Editing a nanobody against acetate CoA-transferase subunit alpha

The target, acetate CoA-transferase subunit alpha: MKTKLMTLQDATGFFRDGMTIMVGGFMGIGTPSRLVEALLESGVRDLTLIANDTAFVDTGIGPLIVNGRVRKVIASHIGTNPETGRRMISGEMDVVLVPQGTLIEQIRCGGAGLGGFLTPTGVGTVVEEGKQTLTLDGKTWLLERPLRADLALIRAHRCGGTLHTWQPDLSP

The starting nanobody, numbered sequentially rather than by an antibody scheme: QLQLVESGGGLVQAGGSMRLSCAASGSIEYYAMGWHRQAPGKQRELVAAIIQELTFYDDSVKGRFTISRDNTKNTVYLQMNSLKVEDTAVYYCARYVQERARAKYWGQGTQVTVSS

Backbone model:
């Protein structure tokens, strides 16, 4: 198991520019506002965020976007945060929209240490661009790759506010 | 390759309305789409953009133009009301890329001419 429980103060020691951070609330756990504030206070930049959504300008991960700390977002929905859209259109930030089911499976595969999953979703469309296909039993499938993060921020108030890190590449 | 085909342009009197359509050969649902225009002797400029529920407009067209999309038809629309002579231009449909956010795929354009 690659998950390590740590306090908020311990987690701030891992913050660095260019990190990929998976932020909770996608898996049914809300976004921890104190962790977002700590990221802001740390001054880290060029973050890649993996989340279900970009929330609002003043909630969840929204303030990280508004304050210009995010280079790239991978999410299913951005429609409640106009700053996400504005920064995408201006070229200040990359936004990758992923169907919710695909995003869930990419995260699950990453957490399970799997190399990916096969889906018929997107075959023959522009979603296939840059992705590998396979033919199995006369049917064409799209290979989706897992999503991995340097750090996972989840709200675990029922567990005493513990924080999980997710870094499978750091195994012995 | 993604193809974008604009239609609906033509000649219209000032104060009139016109609707442009942009048919894409592939899915547009997970991408930002935009309308740009280029008047004679001027640079191509963004008119309107749409991503999911978010819409953005150049100040010169706010309140007069409306961008919308139909993902089931892979089509983007530009409803242009209260047209002015200054709106005369070739209008281009574009799809943005996700990295280094630039409009990468362009249609061939459709002429809109607004006469006084």
């Amino acid at each position: 198991m690659k998950t390590k429980l740590m306090t908020l103060q311990d987690a701030t020691g891992f913050f660095r520019d260019g990190m990929t951070i998976m932020v909770g609330g996608f898996m049914g756990i809300g976004t921890p506002s104190r962790l977002v504030e700590a990221l802001l206070e740390s001054g880290v930049r060029d973050l890649t965020l993996i989340a279900n959504d970009t929330a609002f300008v003043d909630t969840g991960i929204g303030p990280l976007i508004v304050n210009g700390r995010v280079r790239k977002v991978i999410a299913s929905h951005i429609g409640t945060n106009p700053e996400t859209g504005r920064r995408m259109i201006s070229g200040e930030m990359d936004v990758v929209l992923v169907p919710q089911g695909t995003l869930i499976e990419q995260i699950r595969c990453g957490g399970a240490g799997l190399g990916g999953f096969l889906t018929p979703t997107g075959v023959g469309t522009v979603v296939e661009e840059g992705k590998q296909t396979l033919t199995l039993d006369g049917k064409t499938w799209l290979l989706e790759r897992p999503l991995r993060a340097d750090l996972a921020l989840i709200r675990a108030h029922r567990c005493g506010g513990t924080l999980h890190t997710w870094q499978p590449d750091l195994s012995p | 390759q993604l193809q974008l085909v604009e239609s609906g342009g033509g000649l219209v009197q000032a104060g009139g309305s016109m609707r442009l359509s942009c048919a894409a050969s592939g899915s547009i649902e997970y991408y930002a789409m935009g309308w740009h225009r280029q008047a004679p002797g001027k640079q191509r400029e963004l008119v309107a953009a749409i991503i999911q529920e978010l819409t953005f407009y150049d100040d010169s067209v706010k309140g007069r133009f409306t961008i919308s999309r139909d993902n089931t038809k892979n089509t983007v629309y530009l409803q242009m009301n209260s047209l002015k002579v200054e709106d005369t231009a070739v209008y281009y449909c574009a799809r943005y890329v996700q990295e280094r956010a630039r409009a990468k795929y362009w249609g061939q354009g459709t002429q809109v001419t607004v006469s006084s």

All structures and outcomes here are computed predictions, untested by experiment.

1. What follows from three CDR3 edits, V to R at position 97, Q to N at position 98 and R to K at position 100? The predicted effect is positive, and this variant replaces the starting design as the template, the running best. Binder N98 keeps the contact with target V96 and adds a hydrogen bond to the target's L97 backbone. Binder K100 forms a salt bridge with target D94, which arginine only grazed, while position 97 stays marginal. The new polar contacts plausibly help, but no edit can be credited alone.

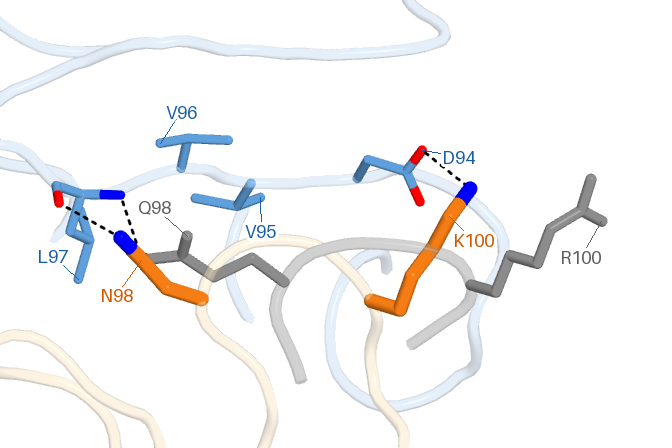
Q to N at position 98 and R to K at position 100, with old side chains gray, new ones orange, and target D94, V95, V96 and L97 blue. These views use one predicted model apiece and draw its polar contacts as dashes; some don't hold up in repeat predictions, and the text doesn't count them.

2. What about Y to Q at position 30, L to I at position 54 and N to I at position 98, one edit in each CDR? The calculation strongly disfavors them. In the template, Y30 lies against target L97, V98 and P99, binder L54 meets target I78, G79 and P82, and binder N98 makes a hydrogen bond that isoleucine's side chain cannot. The variant has no reliable placement, so its new contacts are unknown.

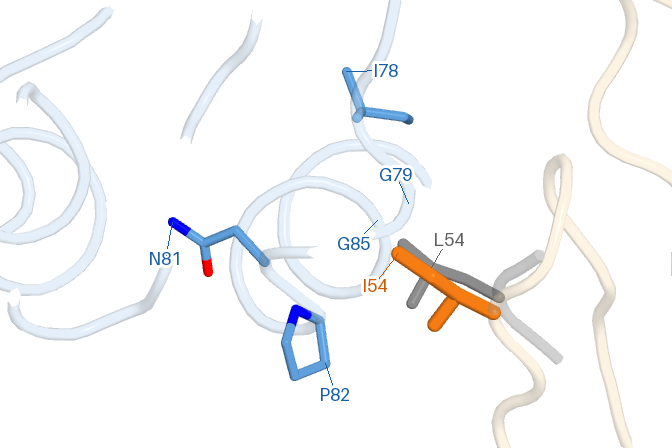
L to I at position 54, with target I78, G79 and P82.

3. How does A to S at position 101, in CDR3, fare? It is favored by the calculation and joins the template. Alanine rested against target M88 and I89, whereas serine hydrogen-bonds to target D94 through both backbone and side chain. A small polar residue seems to suit this spot, even though binder N98 loses its hydrogen bond.

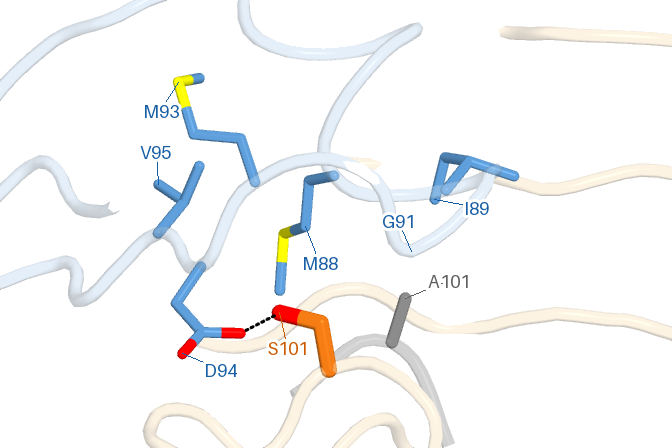
A to S at position 101, with target M88, I89 and D94.

4. What happens with L to I at position 54, Y to F at position 96 and E to L at position 99? The predicted effect is strongly negative. In the template's CDR3, Y96 contacts target I89 and binder E99 lightly brushes target K72, D94 and V96. The edits remove a hydroxyl and a charge there and reshape a CDR2 contact, but with no dependable model of the complex, the cause stays open.

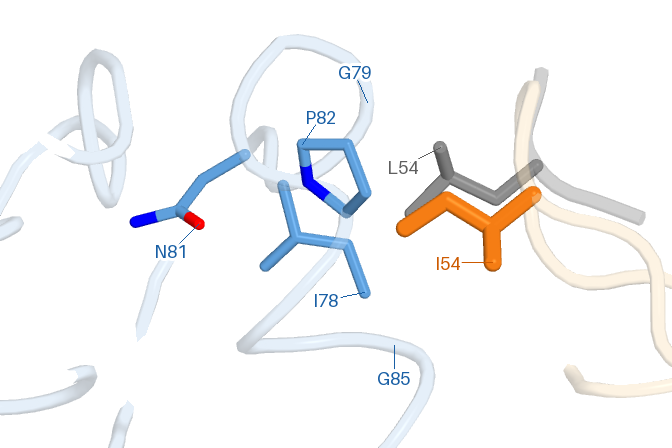
L to I at position 54, beside target I78, G79 and P82.

5. What does A to Y at position 49, in CDR2, do? It is heavily disfavored by the calculation. Both residues touch target I89, but with tyrosine the nanobody shifts: its Y30, I51 and L54 lose target V98, L97 and I78, respectively. Despite some new contacts, the ring probably needs more room than this site offers.

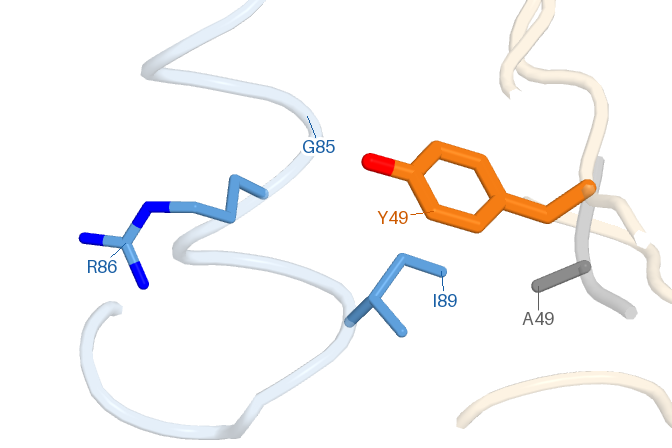
A to Y at position 49, with target G85, R86 and I89.

6. How does A to L at position 103, in CDR3, compare? The predicted effect is neutral, and the template stays. Neither side chain holds a lasting contact with the target, and a few contacts gained elsewhere bring no clear benefit.

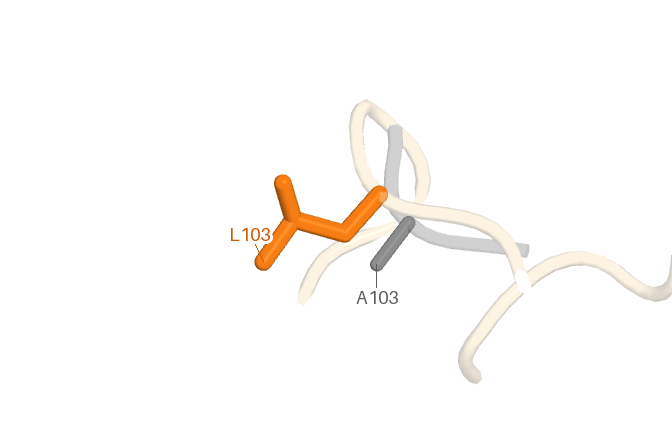
A to L at position 103, with no target residue near enough to draw.

7. What comes of T to V at position 55, R to G at position 102 and A to L at position 103? The calculation is essentially indifferent, so none is kept. Binder positions 55, in CDR2, and 103 have no stable contact before or after. Position 102 only skims the target, at S90 and G91 before and G91 after, which may explain the tolerance.

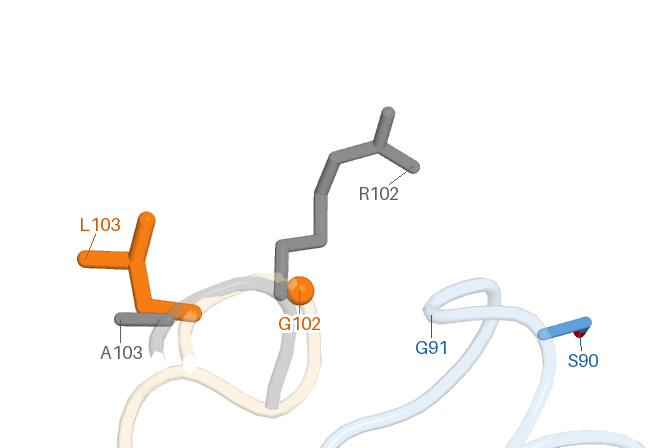
R to G at position 102 and A to L at position 103, with target S90 and G91.

8. What is the effect of I to N at position 28, in CDR1? It is predicted to be negative. Neither residue steadily touches the target, yet CDR1 gains contacts with target T125, V126 and V127, while binder Y30 loses target L97 and V98 and binder I51 loses target L97. The isoleucine may therefore help position the loop.

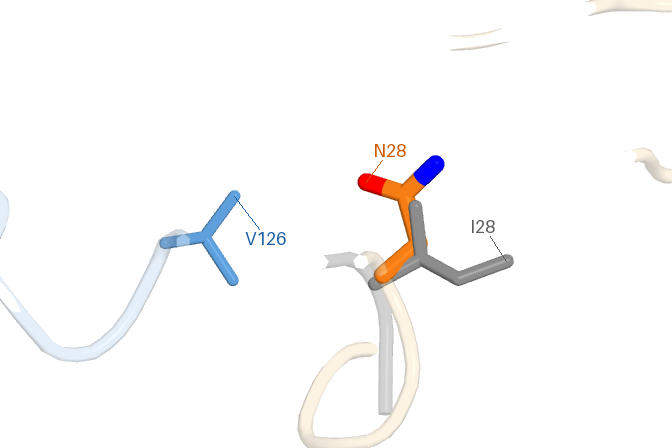
I to N at position 28, with target V126.

9. What about E to T at position 53, F to T at position 56 and N to W at position 98? This variant is strongly disfavored, and the calculation cannot place it with confidence. In the template's CDR2, E53 grazes target G79 and binder F56 covers target G85, R86 and I89; in CDR3, N98 meets target V96. Losing one aromatic surface or crowding in another could each be costly.

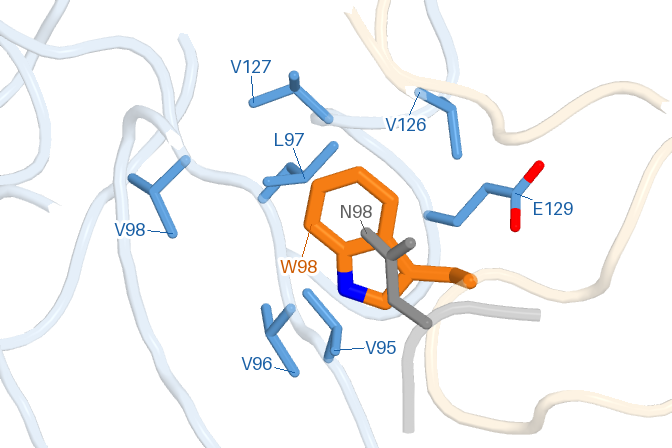
N to W at position 98, with target V96, L97 and V98.

10. How do A to P at position 32, I to V at position 51 and A to L at position 103 fare? Their predicted effect is positive, and all enter the template. In CDR1, proline extends alanine's contact with target M88 to I89. In CDR2, the smaller valine keeps target I78 but gives up M88 and L97. Binder Q52 and N98 gain hydrogen bonds to the target backbone at G79 and L97. Since the edit at 103 was neutral alone, the benefit probably comes from one or both of the others.

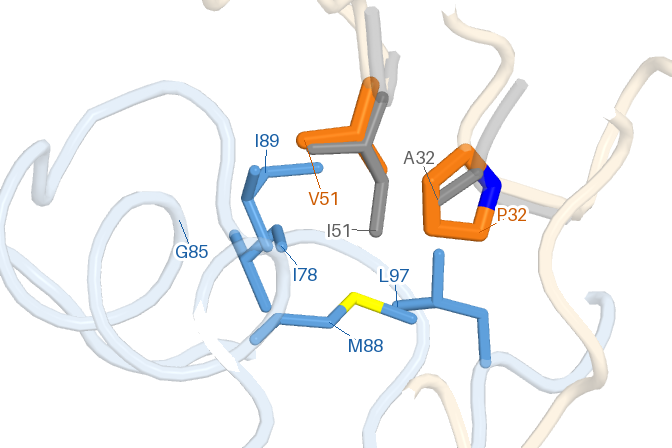
I to V at position 51 and A to P at position 32, with target I78, M88, I89 and L97.

11. What does S to W at position 101 do? The calculation disfavors it sharply. In the current template, serine sits against target M88 and hydrogen-bonds to its backbone. Tryptophan finds no stable contact, and binder Y96 and R102 lose their respective links to target I89 and G91. The large ring appears not to fit.

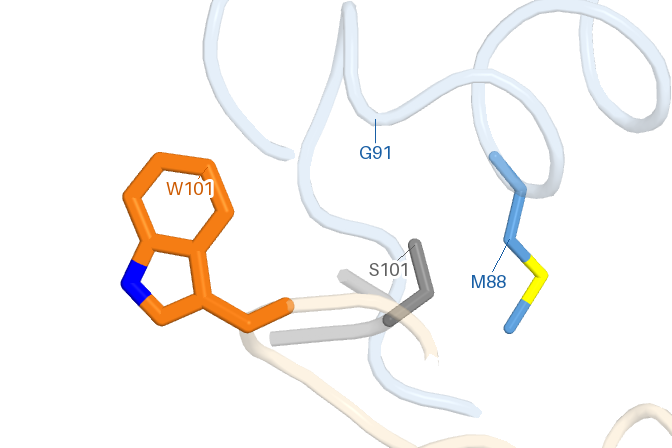
S to W at position 101, with target M88 and G91.

12. And V to Y at position 51? The predicted effect is strongly negative. Valine nestles against target I78, while the tyrosine variant has no trustworthy placement. Both isoleucine and valine are accommodated here, suggesting room for an aliphatic side chain but not a bulky ring.

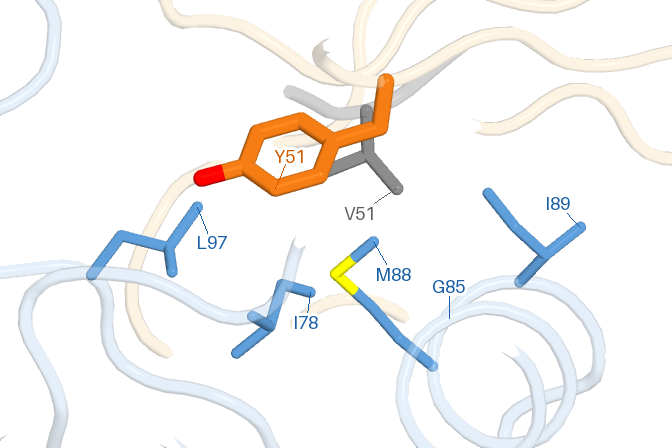
V to Y at position 51, with target I78, M88 and L97.

13. What follows from R to T at position 95, in CDR3? The edit is disfavored by the calculation. Arginine forms a salt bridge with target E128, whereas short, uncharged threonine makes no lasting contact. Losing that charge pair is the likely cost, though binder P32 also slips off target I89.

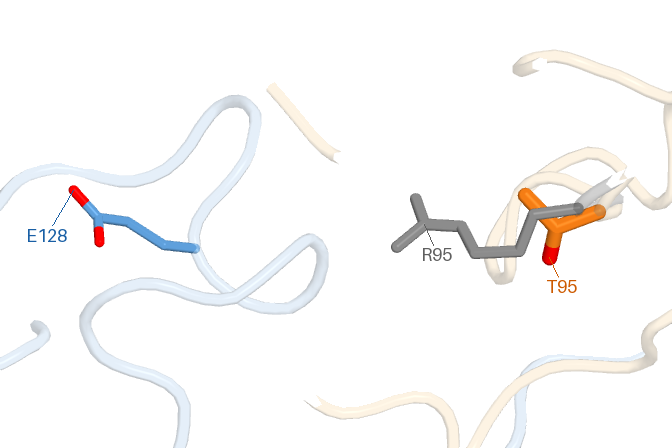
R to T at position 95, with target E128.

14. What happens with F to Q at position 56, S to L at position 101 and R to T at position 102? A large negative effect is predicted. Binder Q56 keeps target I89 but loses G85 and R86. Binder L101 touches target M88 and I89 without serine's hydrogen bond, and binder T102 lacks the bond that the template's arginine now makes to the target's G91 backbone. Any of these losses could contribute.

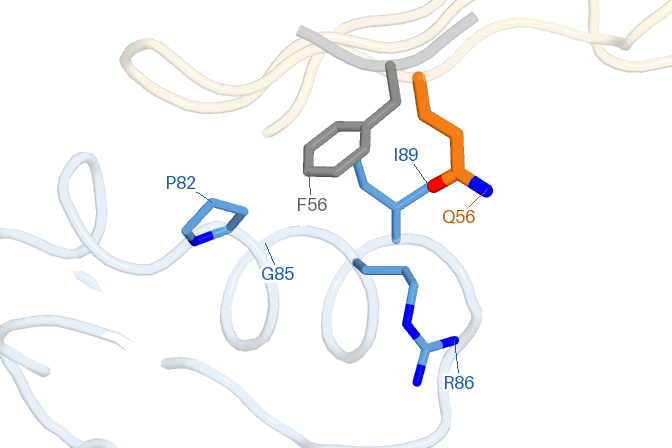
F to Q at position 56, with target G85, R86 and I89.

15. How do Q to Y at position 52, Y to I at position 96 and E to F at position 99 compare? They are strongly disfavored, and the calculation yields no convincing complex. Template Q52 hydrogen-bonds to the target backbone at S76, I78 and G79, and template Y96 meets target I89. Template E99 has a salt bridge to target K72 and a backbone bond to target V95. The replacements are unlikely to preserve this network, though their separate effects are unknown.

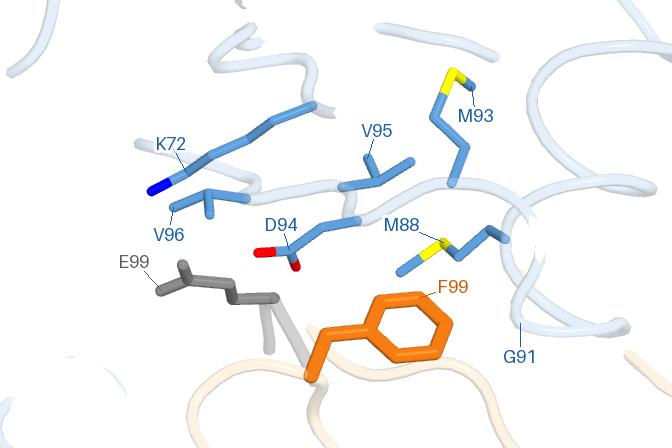
E to F at position 99, with target K72, D94, V95 and V96.

16. What about R to N at position 95, S to M at position 101 and R to N at position 102? The predicted effect is large and negative. The salt bridge to target E128 disappears, as do the hydrogen bonds to the target's M88 and G91 backbone. Methionine touches target M88 and I89, but binder P32, A49 and Y96 all lose that isoleucine, apparently a poor exchange.

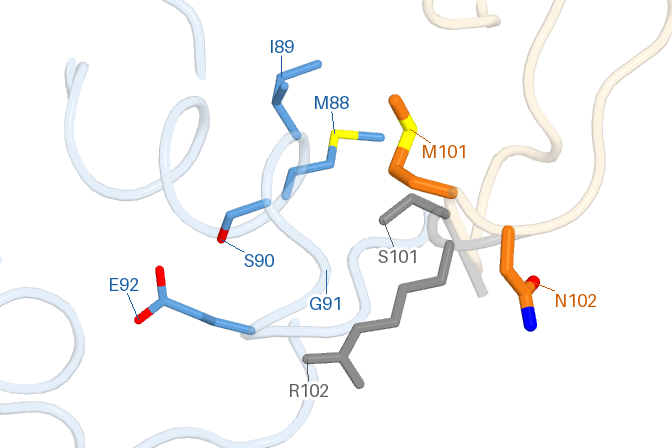
S to M at position 101 and R to N at position 102, with target M88, I89 and G91.

17. What comes of P to A at position 32, Y to P at position 96 and S to A at position 101? The calculation strongly disfavors the set. All three positions loosen or lose their contacts on the target's M88 and I89 patch, and binder N98 and E99 lose hydrogen bonds to the target backbone. Both alanines occur in earlier templates, so distortion of CDR3 by proline is a reasonable but unproven explanation.

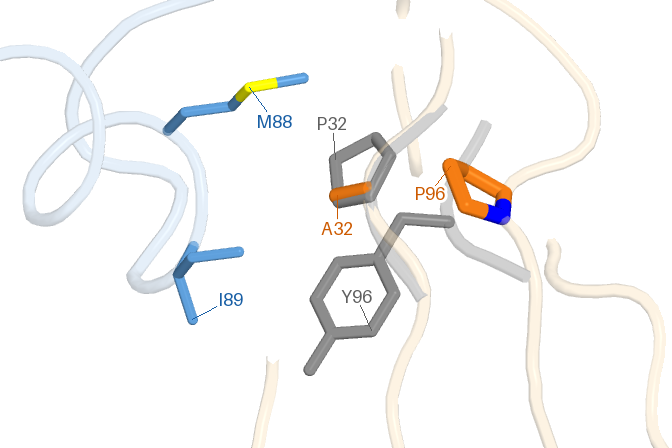
P to A at position 32 and Y to P at position 96, with target M88 and I89.

18. What is the effect of Q to F at position 52, N to V at position 98 and K to H at position 100? It is predicted to be strongly negative, with the nanobody's placement left uncertain. The edits remove two amides that bond to the target backbone and replace the lysine paired with target D94 by a mostly neutral histidine. These polar losses may matter singly or together.

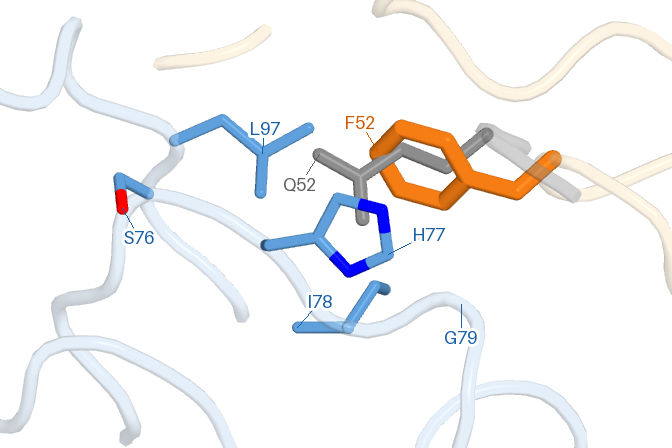
Q to F at position 52, with target S76, H77, I78 and G79.

The best design is variant 10, strongly favored by the calculation over the start. It carries P32, V51, R97, N98, K100, S101 and L103.

Its sequence: QLQLVESGGGLVQAGGSMRLSCAASGSIEYYPMGWHRQAPGKQRELVAAIVQELTFYDDSVKGRFTISRDNTKNTVYLQMNSLKVEDTAVYYCARYRNEKSRLKYWGQGTQVTVSS

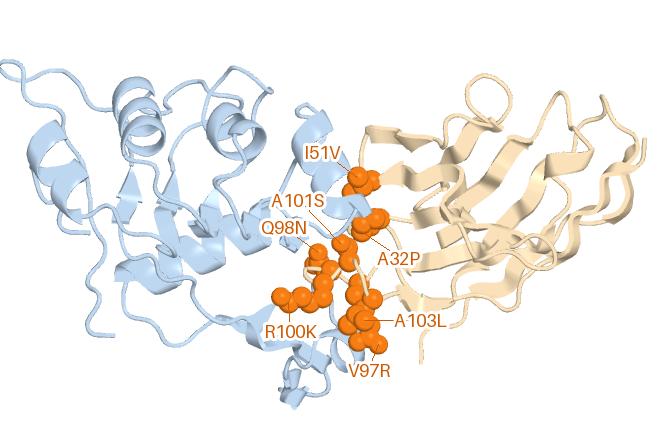
The final complex, with the target pale blue, the binder pale orange and side chains that differ from the start as orange spheres.

The predictions favor a binder that surrounds the target helix bearing M88 and I89 with closely fitted side chains: small ones at binder positions 32, 49 and 101, with serine preferred at 101, and aromatic ones at 56 and 96. Nearby, they favor a modest aliphatic residue at 51 against target I78, and the best design retains L54 against target P82 and Y30 against target L97 to P99.

Around this packing, the favored design uses amides at 52 and 98 to bond with the target backbone, and pairs binder R95, E99 and K100 with target E128, K72 and D94, respectively. Many of these preferences rest on combined edits. Single edits argue most clearly against large rings at 49, 51 and 101, against losing the long, positive side chain at 95, and against replacing binder I28 with asparagine, even though it makes no steady contact. Positions 55 and 103 appear more tolerant.